# Reading a Nanobody Interface, One Mutation at a Time

The target is a DUF167 domain-containing protein from Thermithiobacillus.

Target sequence: MSQAAPAPYRWVAGDLILSVHVQPGAKRTQVAGLHAGAVKIRLQARPVEGAANAALIAFLAEQFGLPRKAVQILQGESSREKRLRLRTPAPERVAAVLQSWVLQA

Starting nanobody, numbered straight along the chain: QVQLQESGGGLVQPGGSLRLSCAASGDVDSIFLSGWYRQSPGKQRELVATISRDGIAFHVYSVKGRFTISRENAKNAWYLQMNSLKPEDTGVYYCHAILLRFSESWGQGTQVTVSS

Structure prediction before any mutation:
């Protein structure tokens, strides 16, 4: 299979797959549009792997109304470019969150 | 850009049915999430239903069992089959899309009136 440019979000059997670009060290966590096709997220976290990953997981869980264990980093644990799986977020919550993110950008 | 156009609205008696259509044109491959919203007189626009490219549908509680969203990718269209219509379903119905390029598109709206 040829590689395609990443999409920022994709459905897989009821789960939401997100491609994100993380910028740690922000004063507050916020979505800031796209970076190379990934959701750009400025994180309120120290720019070290453990703190940034924990903050990202907490932010996405809160946004999508999920427990933290339902948010899993699939790829890029040591990279600013990450792919995450959000297990079974409520579709109405997904619509609301994505609409909000689009408006902020 | 993606352009959206609704059709199929009208006047119907309580208990009747209507089928709304949304035709999409332009960069239709960029559509991630398709949906229908409605706005009743004096109220804010509210979600009615969504459907993903993979066919995962959601309907808000107030229309579940009565309305069905569907899509037809070959025609770049999605639909809202509205059965058992009630006066409270009266409003302007808008098709809506969230795009992969982090933007959204809205249709112009189609009036649905449910009245004796």
């Amino acid at each position: 299979m040829s590689q395609a440019a990443p999409a920022p979000y994709r459905w897989v059997a009821g789960d939401l797959i997100l491609s994100v670009h993380v910028q740690p060290g922000a004063k507050r966590t916020q979505v800031a549009g796209l970076h190379a096709g990934a959701v750009k997220i400025r994180l309120q976290a120290r720019p070290v792997e453990g703190a940034a990953n924990a903050a990202l997981i907490a932010f996405l869980a809160e946004q999508f109304g999920l427990p933290r264990k339902a948010v899993q980093i699939l790829q890029g644990e040591s990279s600013r470019e990450k792919r995450l799986r959000l297990r079974t977020p409520a579709p109405e919550r997904v619509a609301a969150v994505l609409q909000s993110w689009v408006l902020q950008a | 850009q993606v352009q959206l156009q609704e059709s199929g609205g009208g006047l119907v008696q309580p208990g009747g049915s209507l089928r709304l259509s949304c035709a999409a044109s332009g960069d239709v491959d960029s559509i991630f999430l398709s949906g229908w919203y409605r706005q009743s007189p004096g109220k804010q626009r509210e979600l009615v239903a969504t459907i993903s490219r993979d066919g995962i549908a959601f309907h808000v509680y107030s229309v579940k069992g009565r309305f069905t969203i569907s899509r037809e990718n070959a025609k770049n269209a999605w639909y809202l089959q509205m059965n058992s219509l009630k006066p409270e379903d009266t409003g302007v119905y808008y098709c809506h899309a969230i795009l992969l390029r982090f933007s959204e598109s809205w249709g112009q709206g189609t009036q649905v009136t449910v009245s004796s």

Every structure and every outcome below was computed, not measured in a laboratory.

## 1. Phenylalanine 32 to methionine, leucine 33 to valine

This variant carried two neighboring mutations in CDR1, the binder's first variable loop: phenylalanine 32 to methionine and leucine 33 to valine. On this prediction, the pair would make binding much weaker, so the starting design remained the incumbent. There, binder Phe32 lay against target Tyr9, Arg10, Trp11 and Leu98, while binder Leu33 touched target Ala95. The variant had no reliable predicted placement, so its new contacts cannot be read. Methionine lacks an aromatic ring and valine is smaller than leucine; either loss might have mattered, and the pair does not separate them.

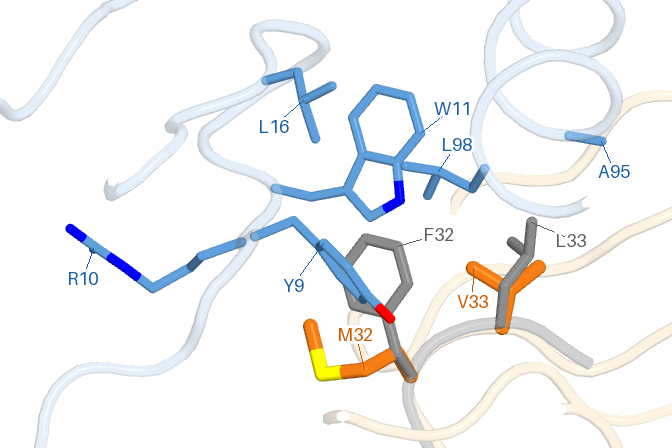
Phenylalanine 32 to methionine and leucine 33 to valine, with the old side chains gray, the new ones orange and target residues including Tyr9, Trp11, Ala95 and Leu98 blue; the variant is laid onto the earlier design's pose. Throughout, dashed lines are the polar contacts of just the one model drawn; the text counts only contacts that most of the models share.

## 2. Phenylalanine 32 to methionine, histidine 96 to asparagine

The next variant paired phenylalanine 32 to methionine with histidine 96 to asparagine, the latter in CDR3. Carrying both, the complex with the target was predicted to be far less stable than the incumbent, which stayed in place. Binder Phe32 had supplied an aromatic surface against target Tyr9, Arg10, Trp11 and Leu98. Binder His96 had made only marginal contact with target Gln99. No dependable pose was predicted for the variant. Losing the ring at position 32 is a plausible cause, but the change at 96 came with it and cannot be cleared.

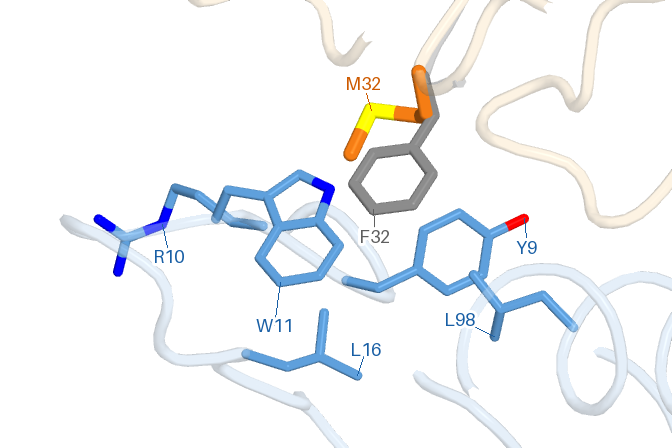
Phenylalanine 32 to methionine near target Tyr9, Arg10, Trp11, Leu16 and Leu98, with the variant laid onto the earlier design's pose.

## 3. Phenylalanine 102 to leucine, glutamate 104 to serine

Both mutations here fell in CDR3: phenylalanine 102 to leucine and glutamate 104 to serine. Incorporating them was predicted to boost affinity greatly, and this variant became the incumbent. Binder Phe102 had packed broadly, from target Tyr9 across Val31, Gly33, Leu34 and Val39 to Trp101, Val102 and Ala105. Leu102 kept Tyr9, Gly33, Leu34, Trp101 and Ala105, and its backbone gained a hydrogen bond to Tyr9. Ser104 kept the hydrogen bond to target Gln99 that Glu104 had made, but not the packing on Val102.

Elsewhere, binder His96 gained a hydrogen bond to Gln99 and Ile98 reached Ala95, while binder Ser52 and Ile56 lost Trp11. The smaller leucine may have let the loop settle better, but the two mutations were not tested apart.

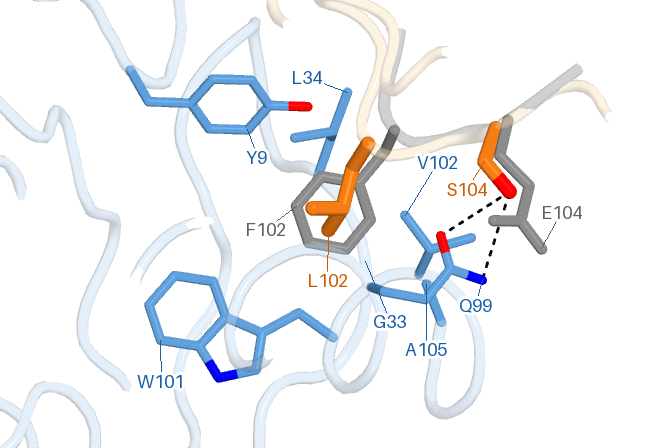
Phenylalanine 102 to leucine and glutamate 104 to serine, beside target residues including Tyr9, Leu34, Gln99, Trp101 and Ala105.

## 4. Leucine 100 to arginine

This variant changed one CDR3 residue, leucine 100 to arginine. Under this mutation, binding to the target was predicted to be far worse, and the incumbent stood. Binder Leu100 had rested its greasy side chain on target Tyr9. Arginine is longer and positively charged, and no trustworthy placement was predicted for it. The likely reason is that a charged group is a poor substitute for a hydrophobic one at this contact. Because the mutation was made alone, the predicted loss belongs to it.

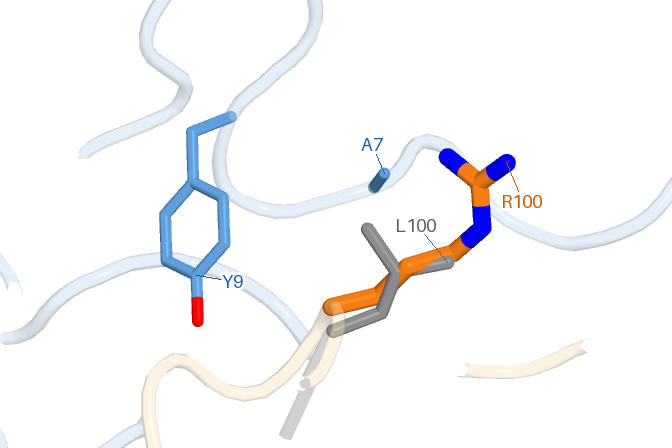
Leucine 100 to arginine near target Ala7 and Tyr9, with the variant laid onto the earlier design's pose.

## 5. Phenylalanine 58 to glutamate, leucine 102 to glycine

Here phenylalanine 58 to glutamate, in CDR2, was combined with leucine 102 to glycine, in CDR3. The pair was likely a serious setback, by prediction, and was not carried forward. Binder Phe58 had packed on target Pro91 and Glu92; Leu102 had packed on Tyr9, Gly33, Leu34, Trp101 and Ala105. The variant's pose was too uncertain to interpret. Two explanations are open: a negative charge brought near target Glu92, and the removal of nearly all the side chain at 102. The result cannot say which counted more.

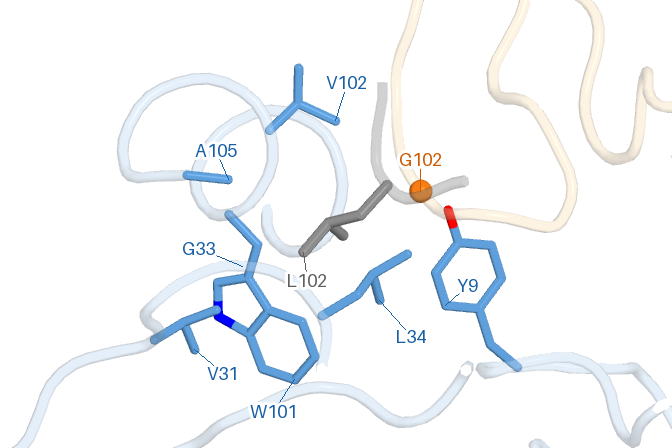
Leucine 102 to glycine near target residues including Tyr9, Leu34, Trp101, Val102 and Ala105, with the variant laid onto the earlier design's pose.

## 6. Leucine 33 to phenylalanine, leucine 99 to isoleucine

This variant joined leucine 33 to phenylalanine in CDR1 with leucine 99 to isoleucine in CDR3. On this prediction, the two together would make binding much weaker, so the incumbent was unchanged. Binder Leu33 had packed on target Ala95, and the backbone of binder Leu99 had hydrogen-bonded to target Tyr9. Neither contact could be followed into the variant, whose predicted pose was unreliable. Phenylalanine is bulkier than leucine and may have crowded the small alanine, but the change at 99 leaves that unproven.

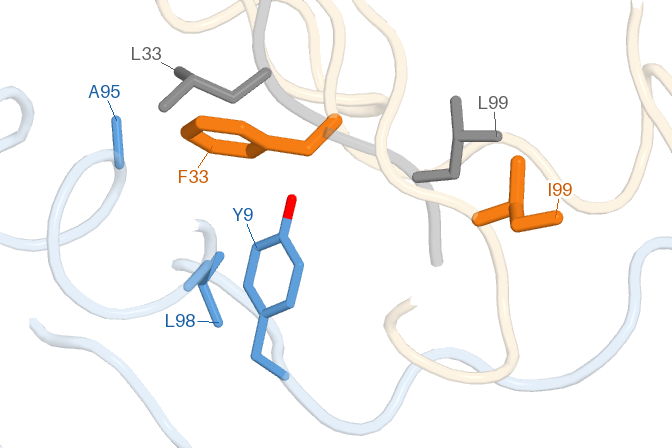
Leucine 33 to phenylalanine and leucine 99 to isoleucine, shown with target Tyr9, Ala95 and Leu98.

## 7. Isoleucine 98 to phenylalanine

A single CDR3 mutation was made, isoleucine 98 to phenylalanine. Carrying it, the complex with the target was predicted to be less stable than the incumbent, which was kept. Binder Ile98 had packed on target Tyr9, Ala95 and Leu98. Phe98 held on to Ala95 and Leu98 and added Gln99 and Val102, but gave up Tyr9. At the same time, binder His96 and Ser104 lost their hydrogen bonds to Gln99. The larger ring probably intruded on the space around Gln99, trading polar contacts for packing.

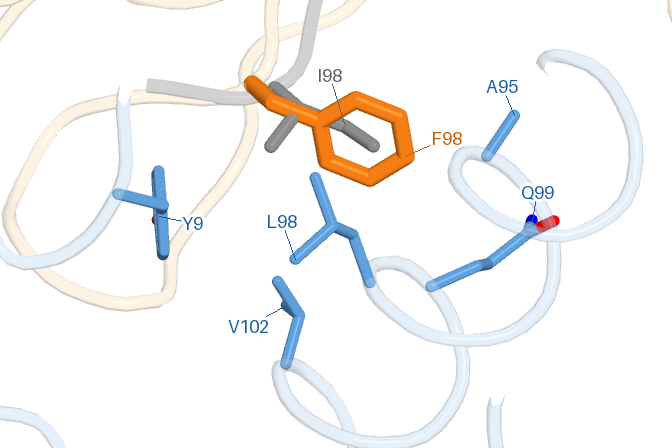
Isoleucine 98 to phenylalanine among target Tyr9, Ala95, Leu98, Gln99 and Val102.

## 8. Phenylalanine 32 to tryptophan

This variant replaced one aromatic residue in CDR1 with a larger one, phenylalanine 32 to tryptophan. Incorporating it was predicted to reduce affinity, and the incumbent remained. Trp32 kept the contacts of Phe32 with target Tyr9, Arg10, Trp11 and Leu98, added Leu16 and Val94, and its side chain hydrogen-bonded to the backbone of Tyr9. Yet in CDR3, binder Leu100 lost Tyr9 and Leu102 lost Trp101 and Ala105. The extra bulk may have shifted the binder enough to loosen that loop, so local gains did not pay for losses elsewhere.

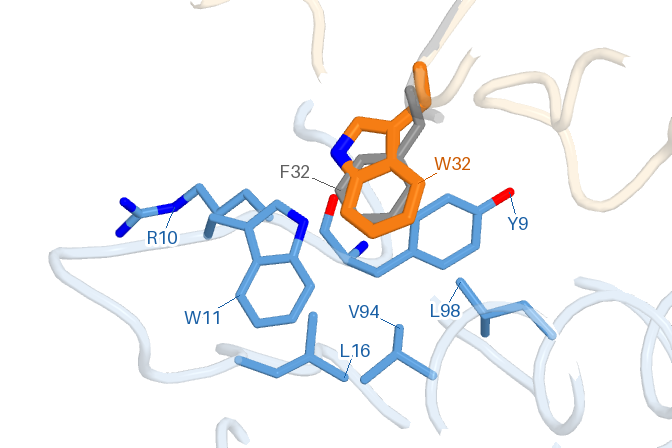
Phenylalanine 32 to tryptophan among target Tyr9, Arg10, Trp11, Leu16, Val94 and Leu98.

## 9. Leucine 33 to isoleucine

The mutation was leucine 33 to isoleucine, in CDR1. Under it, binding to the target was predicted to be better, and the variant became the incumbent. Like Leu33 before it, Ile33 packed on target Ala95. The two side chains are equally greasy and made of the same atoms, differing only in where they branch. Elsewhere, binder Ile98 lost Tyr9 and Leu102 lost Ala105, so the listed contacts do not explain the gain. A better fit of the branched side chain is possible but not shown.

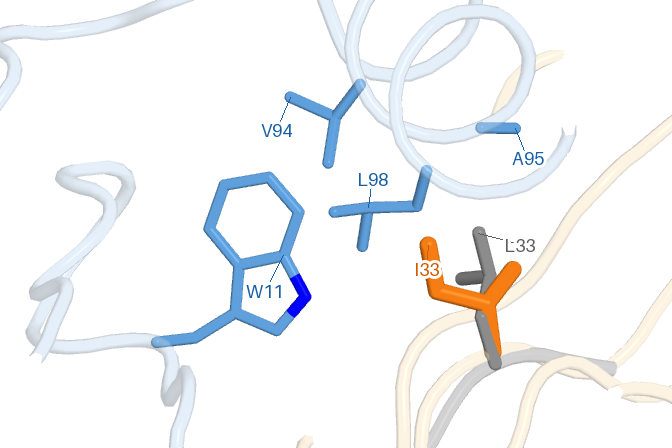
Leucine 33 to isoleucine near target Trp11, Val94, Ala95 and Leu98.

## 10. Arginine 101 to valine, leucine 102 to isoleucine

Two adjacent CDR3 residues changed: arginine 101 to valine and leucine 102 to isoleucine. The combination was likely a large setback, by prediction, and the incumbent stayed. Binder Arg101 had only grazed target Tyr9 and Leu34, and Val101 grazed Leu34 alone. Ile102 still packed on Tyr9 and Leu34 and picked up Val102, but lost Gly33, Trp101 and the backbone hydrogen bond to Tyr9. The backbone hydrogen bond from binder Leu99 to Tyr9 vanished too. Isoleucine's different branching may have disturbed the loop, though the change at 101 could have contributed.

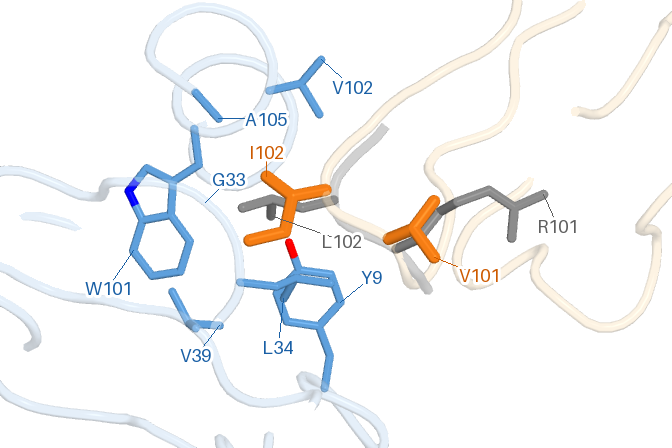
Arginine 101 to valine and leucine 102 to isoleucine, with target residues including Tyr9, Leu34, Trp101 and Val102.

## 11. Phenylalanine 58 to isoleucine, isoleucine 98 to tryptophan

This variant combined phenylalanine 58 to isoleucine in CDR2 with isoleucine 98 to tryptophan in CDR3. On this prediction, the pair would make binding much weaker, and it was set aside. In the incumbent, binder Phe58 packed on target Pro91 and Glu92, and Ile98 on Ala95, Leu98 and Gln99. No dependable pose emerged for the variant. Tryptophan is much larger than isoleucine and may not fit at 98, but the loss of the ring at 58 is a second candidate.

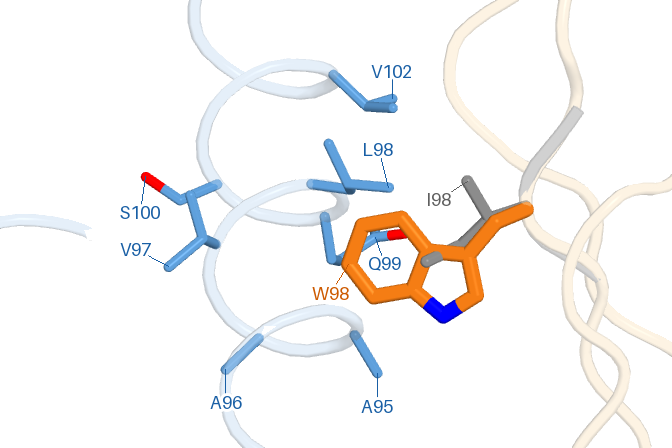
Isoleucine 98 to tryptophan near target residues including Ala95, Leu98, Gln99 and Val102, with the variant laid onto the earlier design's pose.

## 12. Serine 52 to asparagine

One CDR2 residue was changed, serine 52 to asparagine. Carrying this mutation, the complex with the target was predicted to be about as stable as the incumbent, which was retained. Binder Ser52 packed on target Trp11, and Asn52 did the same. Both side chains are polar, uncharged and fairly small, which probably explains why the exchange made so little difference.

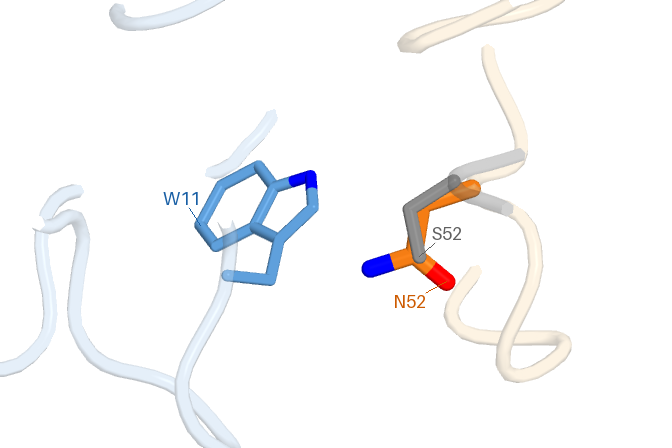
Serine 52 to asparagine beside target Trp11.

## 13. Phenylalanine 32 to leucine

This variant made phenylalanine 32 to leucine its only mutation. Incorporating it was predicted to reduce affinity severely, so the incumbent held. Binder Phe32 had packed on target Tyr9, Arg10, Trp11, Leu16 and Leu98; for Leu32, no reliable placement was predicted. Leucine is hydrophobic, so greasiness alone seems not to be enough here. The likely loss is the flat aromatic ring, which suits a surface containing a tyrosine and a tryptophan.

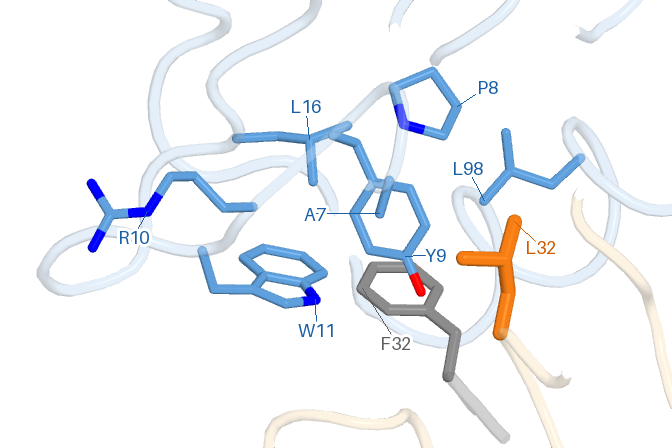
Phenylalanine 32 to leucine near target residues including Tyr9, Arg10, Trp11, Leu16 and Leu98.

## 14. Serine 52 to tyrosine

Position 52 in CDR2 was changed again, this time serine 52 to tyrosine. Under this mutation, binding to the target was predicted to be far worse, and the variant was dropped. Tyr52 kept target Trp11, added packing on Pro91 and Val94, and its side chain hydrogen-bonded to the backbone of Pro91 and Ala95. Binder Ile56, His96 and Leu102 also gained packing, on Pro91, Gln99 and Val102 respectively. Against this, binder Phe32 lost Leu16, Leu47 lost Glu92 and Phe58 lost Pro91. Tyrosine's bulk may have displaced those neighbors, but the contacts do not account for so large a drop.

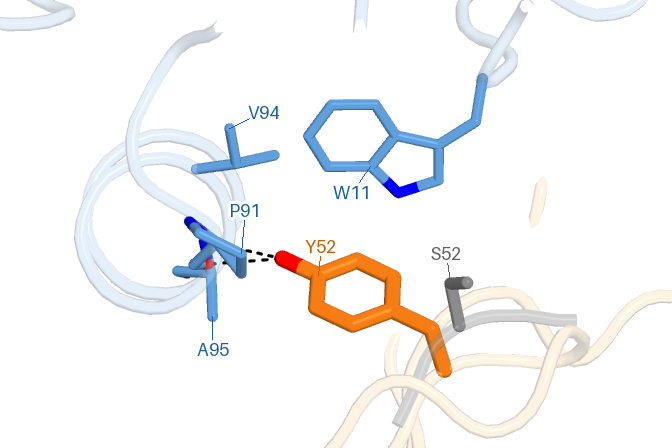
Serine 52 to tyrosine near target Trp11, Pro91, Val94 and Ala95.

## 15. Arginine 53 to aspartate, leucine 99 to asparagine

The variant paired arginine 53 to aspartate in CDR2 with leucine 99 to asparagine in CDR3. Together they were likely an improvement, by prediction, and the variant became the incumbent. Binder Arg53 had held no lasting contact with the target; Asp53 came just within reach of Trp11. Asn99 kept the hydrogen bond to target Tyr9, which comes from the binder's backbone and so could plausibly survive a change of side chain. Binder Asp54 gained Trp11 and Leu100 gained Pro8, while Leu47 lost Glu92 and Phe58 lost Pro91. Credit cannot be divided between the two mutations.

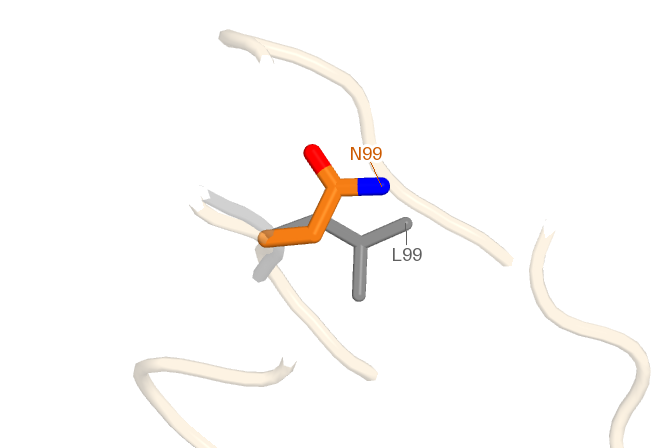
Leucine 99 to asparagine, with no target residue close enough to be drawn.

## 16. Isoleucine 98 to tryptophan, serine 104 to arginine

Two CDR3 mutations were combined: isoleucine 98 to tryptophan and serine 104 to arginine. On this prediction, they would make binding much weaker, and the incumbent was kept. Binder Ile98 had packed on target Ala95, Leu98 and Gln99; Ser104 had hydrogen-bonded to Gln99 and packed on Val102. The variant's pose could not be predicted with confidence. Both replacements are far larger than the originals, so crowding around Gln99 is a reasonable suspicion, with the blame undivided.

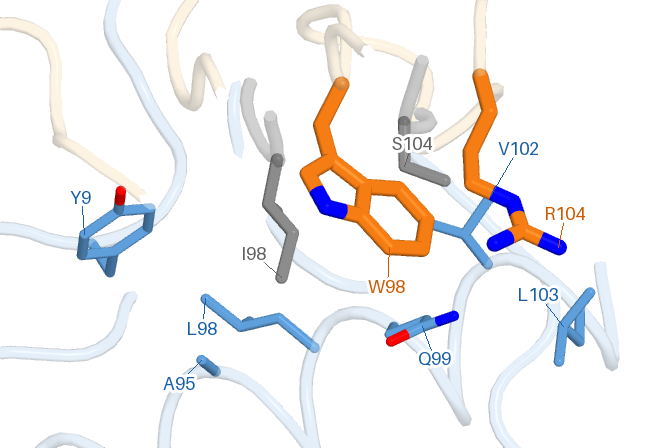
Isoleucine 98 to tryptophan and serine 104 to arginine, near target residues including Tyr9, Ala95, Leu98, Gln99 and Val102.

## 17. Serine 103 to tyrosine

A single CDR3 mutation was tried, serine 103 to tyrosine. Carrying it, the complex with the target was predicted to be far less stable than the incumbent, which stayed. Binder Ser103 had only brushed target Val102, and Tyr103 found no lasting contact at all. Next to it, binder Leu102 lost its packing on Trp101. The bulky side chain may have pushed the loop out of place, although one lost contact is thin evidence for so large a fall.

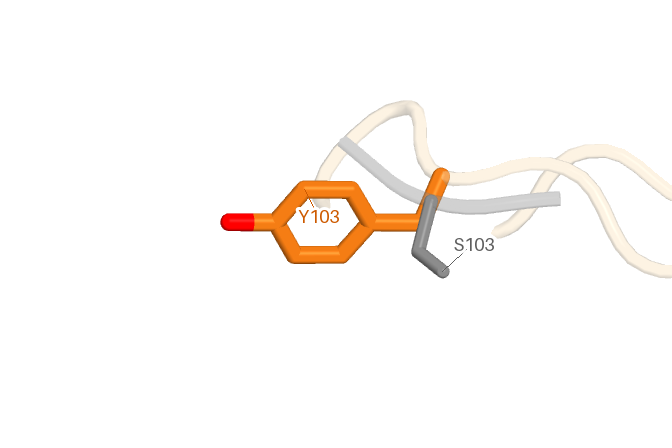
Serine 103 to tyrosine, with the old binder laid onto the new pose and no target residue close enough to be drawn.

## 18. Asparagine 99 to glutamine, leucine 102 to phenylalanine

This variant joined asparagine 99 to glutamine with leucine 102 to phenylalanine, which restored the starting residue at 102. Incorporating both was predicted to reduce affinity severely, and the incumbent was unchanged. The backbones of binder Asn99 and Leu102 had both hydrogen-bonded to target Tyr9, and Leu102 had packed on Gly33, Leu34, Trp101 and Val102 as well. No reliable pose was predicted for the variant. Each new side chain is larger than the one it replaced and may have strained the loop, but their effects were not separated.

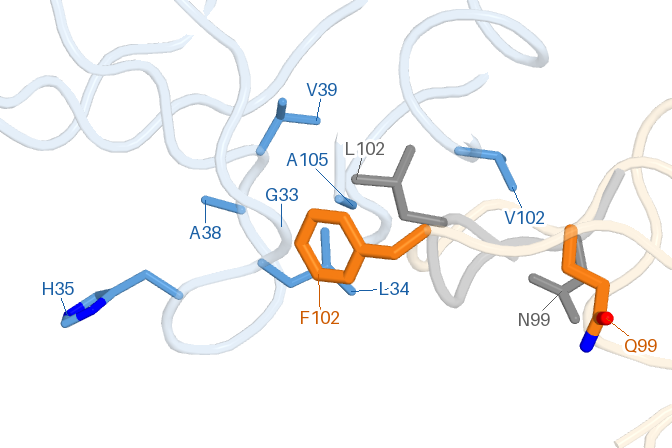
Asparagine 99 to glutamine and leucine 102 to phenylalanine, near target residues including Leu34, Val39, Val102 and Ala105, with the variant laid onto the earlier design's pose.

## The final design

The best design overall was the variant with arginine 53 to aspartate and leucine 99 to asparagine, built on the earlier gains at 33, 102 and 104. It was predicted to bind far better than the starting nanobody.

Final sequence: QVQLQESGGGLVQPGGSLRLSCAASGDVDSIFISGWYRQSPGKQRELVATISDDGIAFHVYSVKGRFTISRENAKNAWYLQMNSLKPEDTGVYYCHAINLRLSSSWGQGTQVTVSS

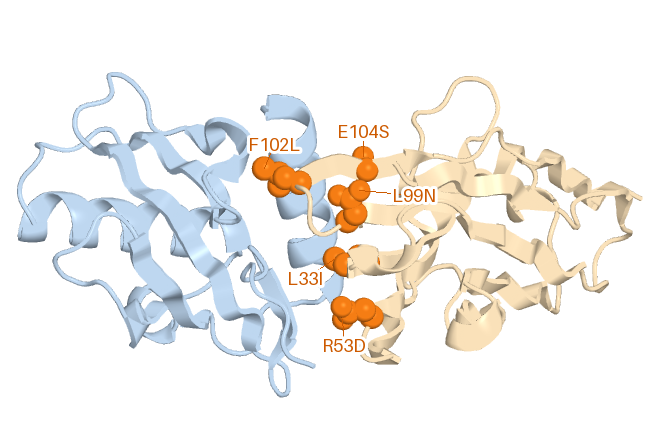
The whole final complex, with the target pale blue, the binder pale orange and the side chains that differ from the start shown as orange spheres.

## What this target wants from a binder

The predictions favor an aromatic residue of the right size at binder position 32, against target Tyr9, Arg10, Trp11, Leu16 and Leu98. Phenylalanine served best: leucine alone was far worse and tryptophan alone was worse. Beside it, position 33 favored isoleucine over leucine against Ala95; valine and phenylalanine appeared only in pairs that fared badly.

In CDR3, the predictions favor hydrophobic side chains of moderate size. Isoleucine suited 98, where phenylalanine alone was worse and tryptophan failed in company. Leucine suited 100 on Tyr9, where arginine was far worse. Leucine also looks best at 102, but every change there came with another mutation. At 99, the backbone hydrogen bond to Tyr9 is the steady feature; asparagine was accepted alongside aspartate 53, with neither tested alone.

Around target Gln99, small polar serine at 104 and histidine at 96 offer hydrogen bonds, though neither position was tested by itself. Serine 103 should stay small, since tyrosine was far worse. In CDR2, serine or asparagine at 52 suited Trp11, whereas tyrosine was far worse despite its added contacts. Phenylalanine 58 is best left alone, as both pairs that replaced it did poorly.

What to avoid, on these predictions, is oversized side chains in the tight parts of the interface and charge where a hydrophobic contact is needed. More contacts at one residue did not guarantee a better design; the fit of the whole interface seemed to matter more.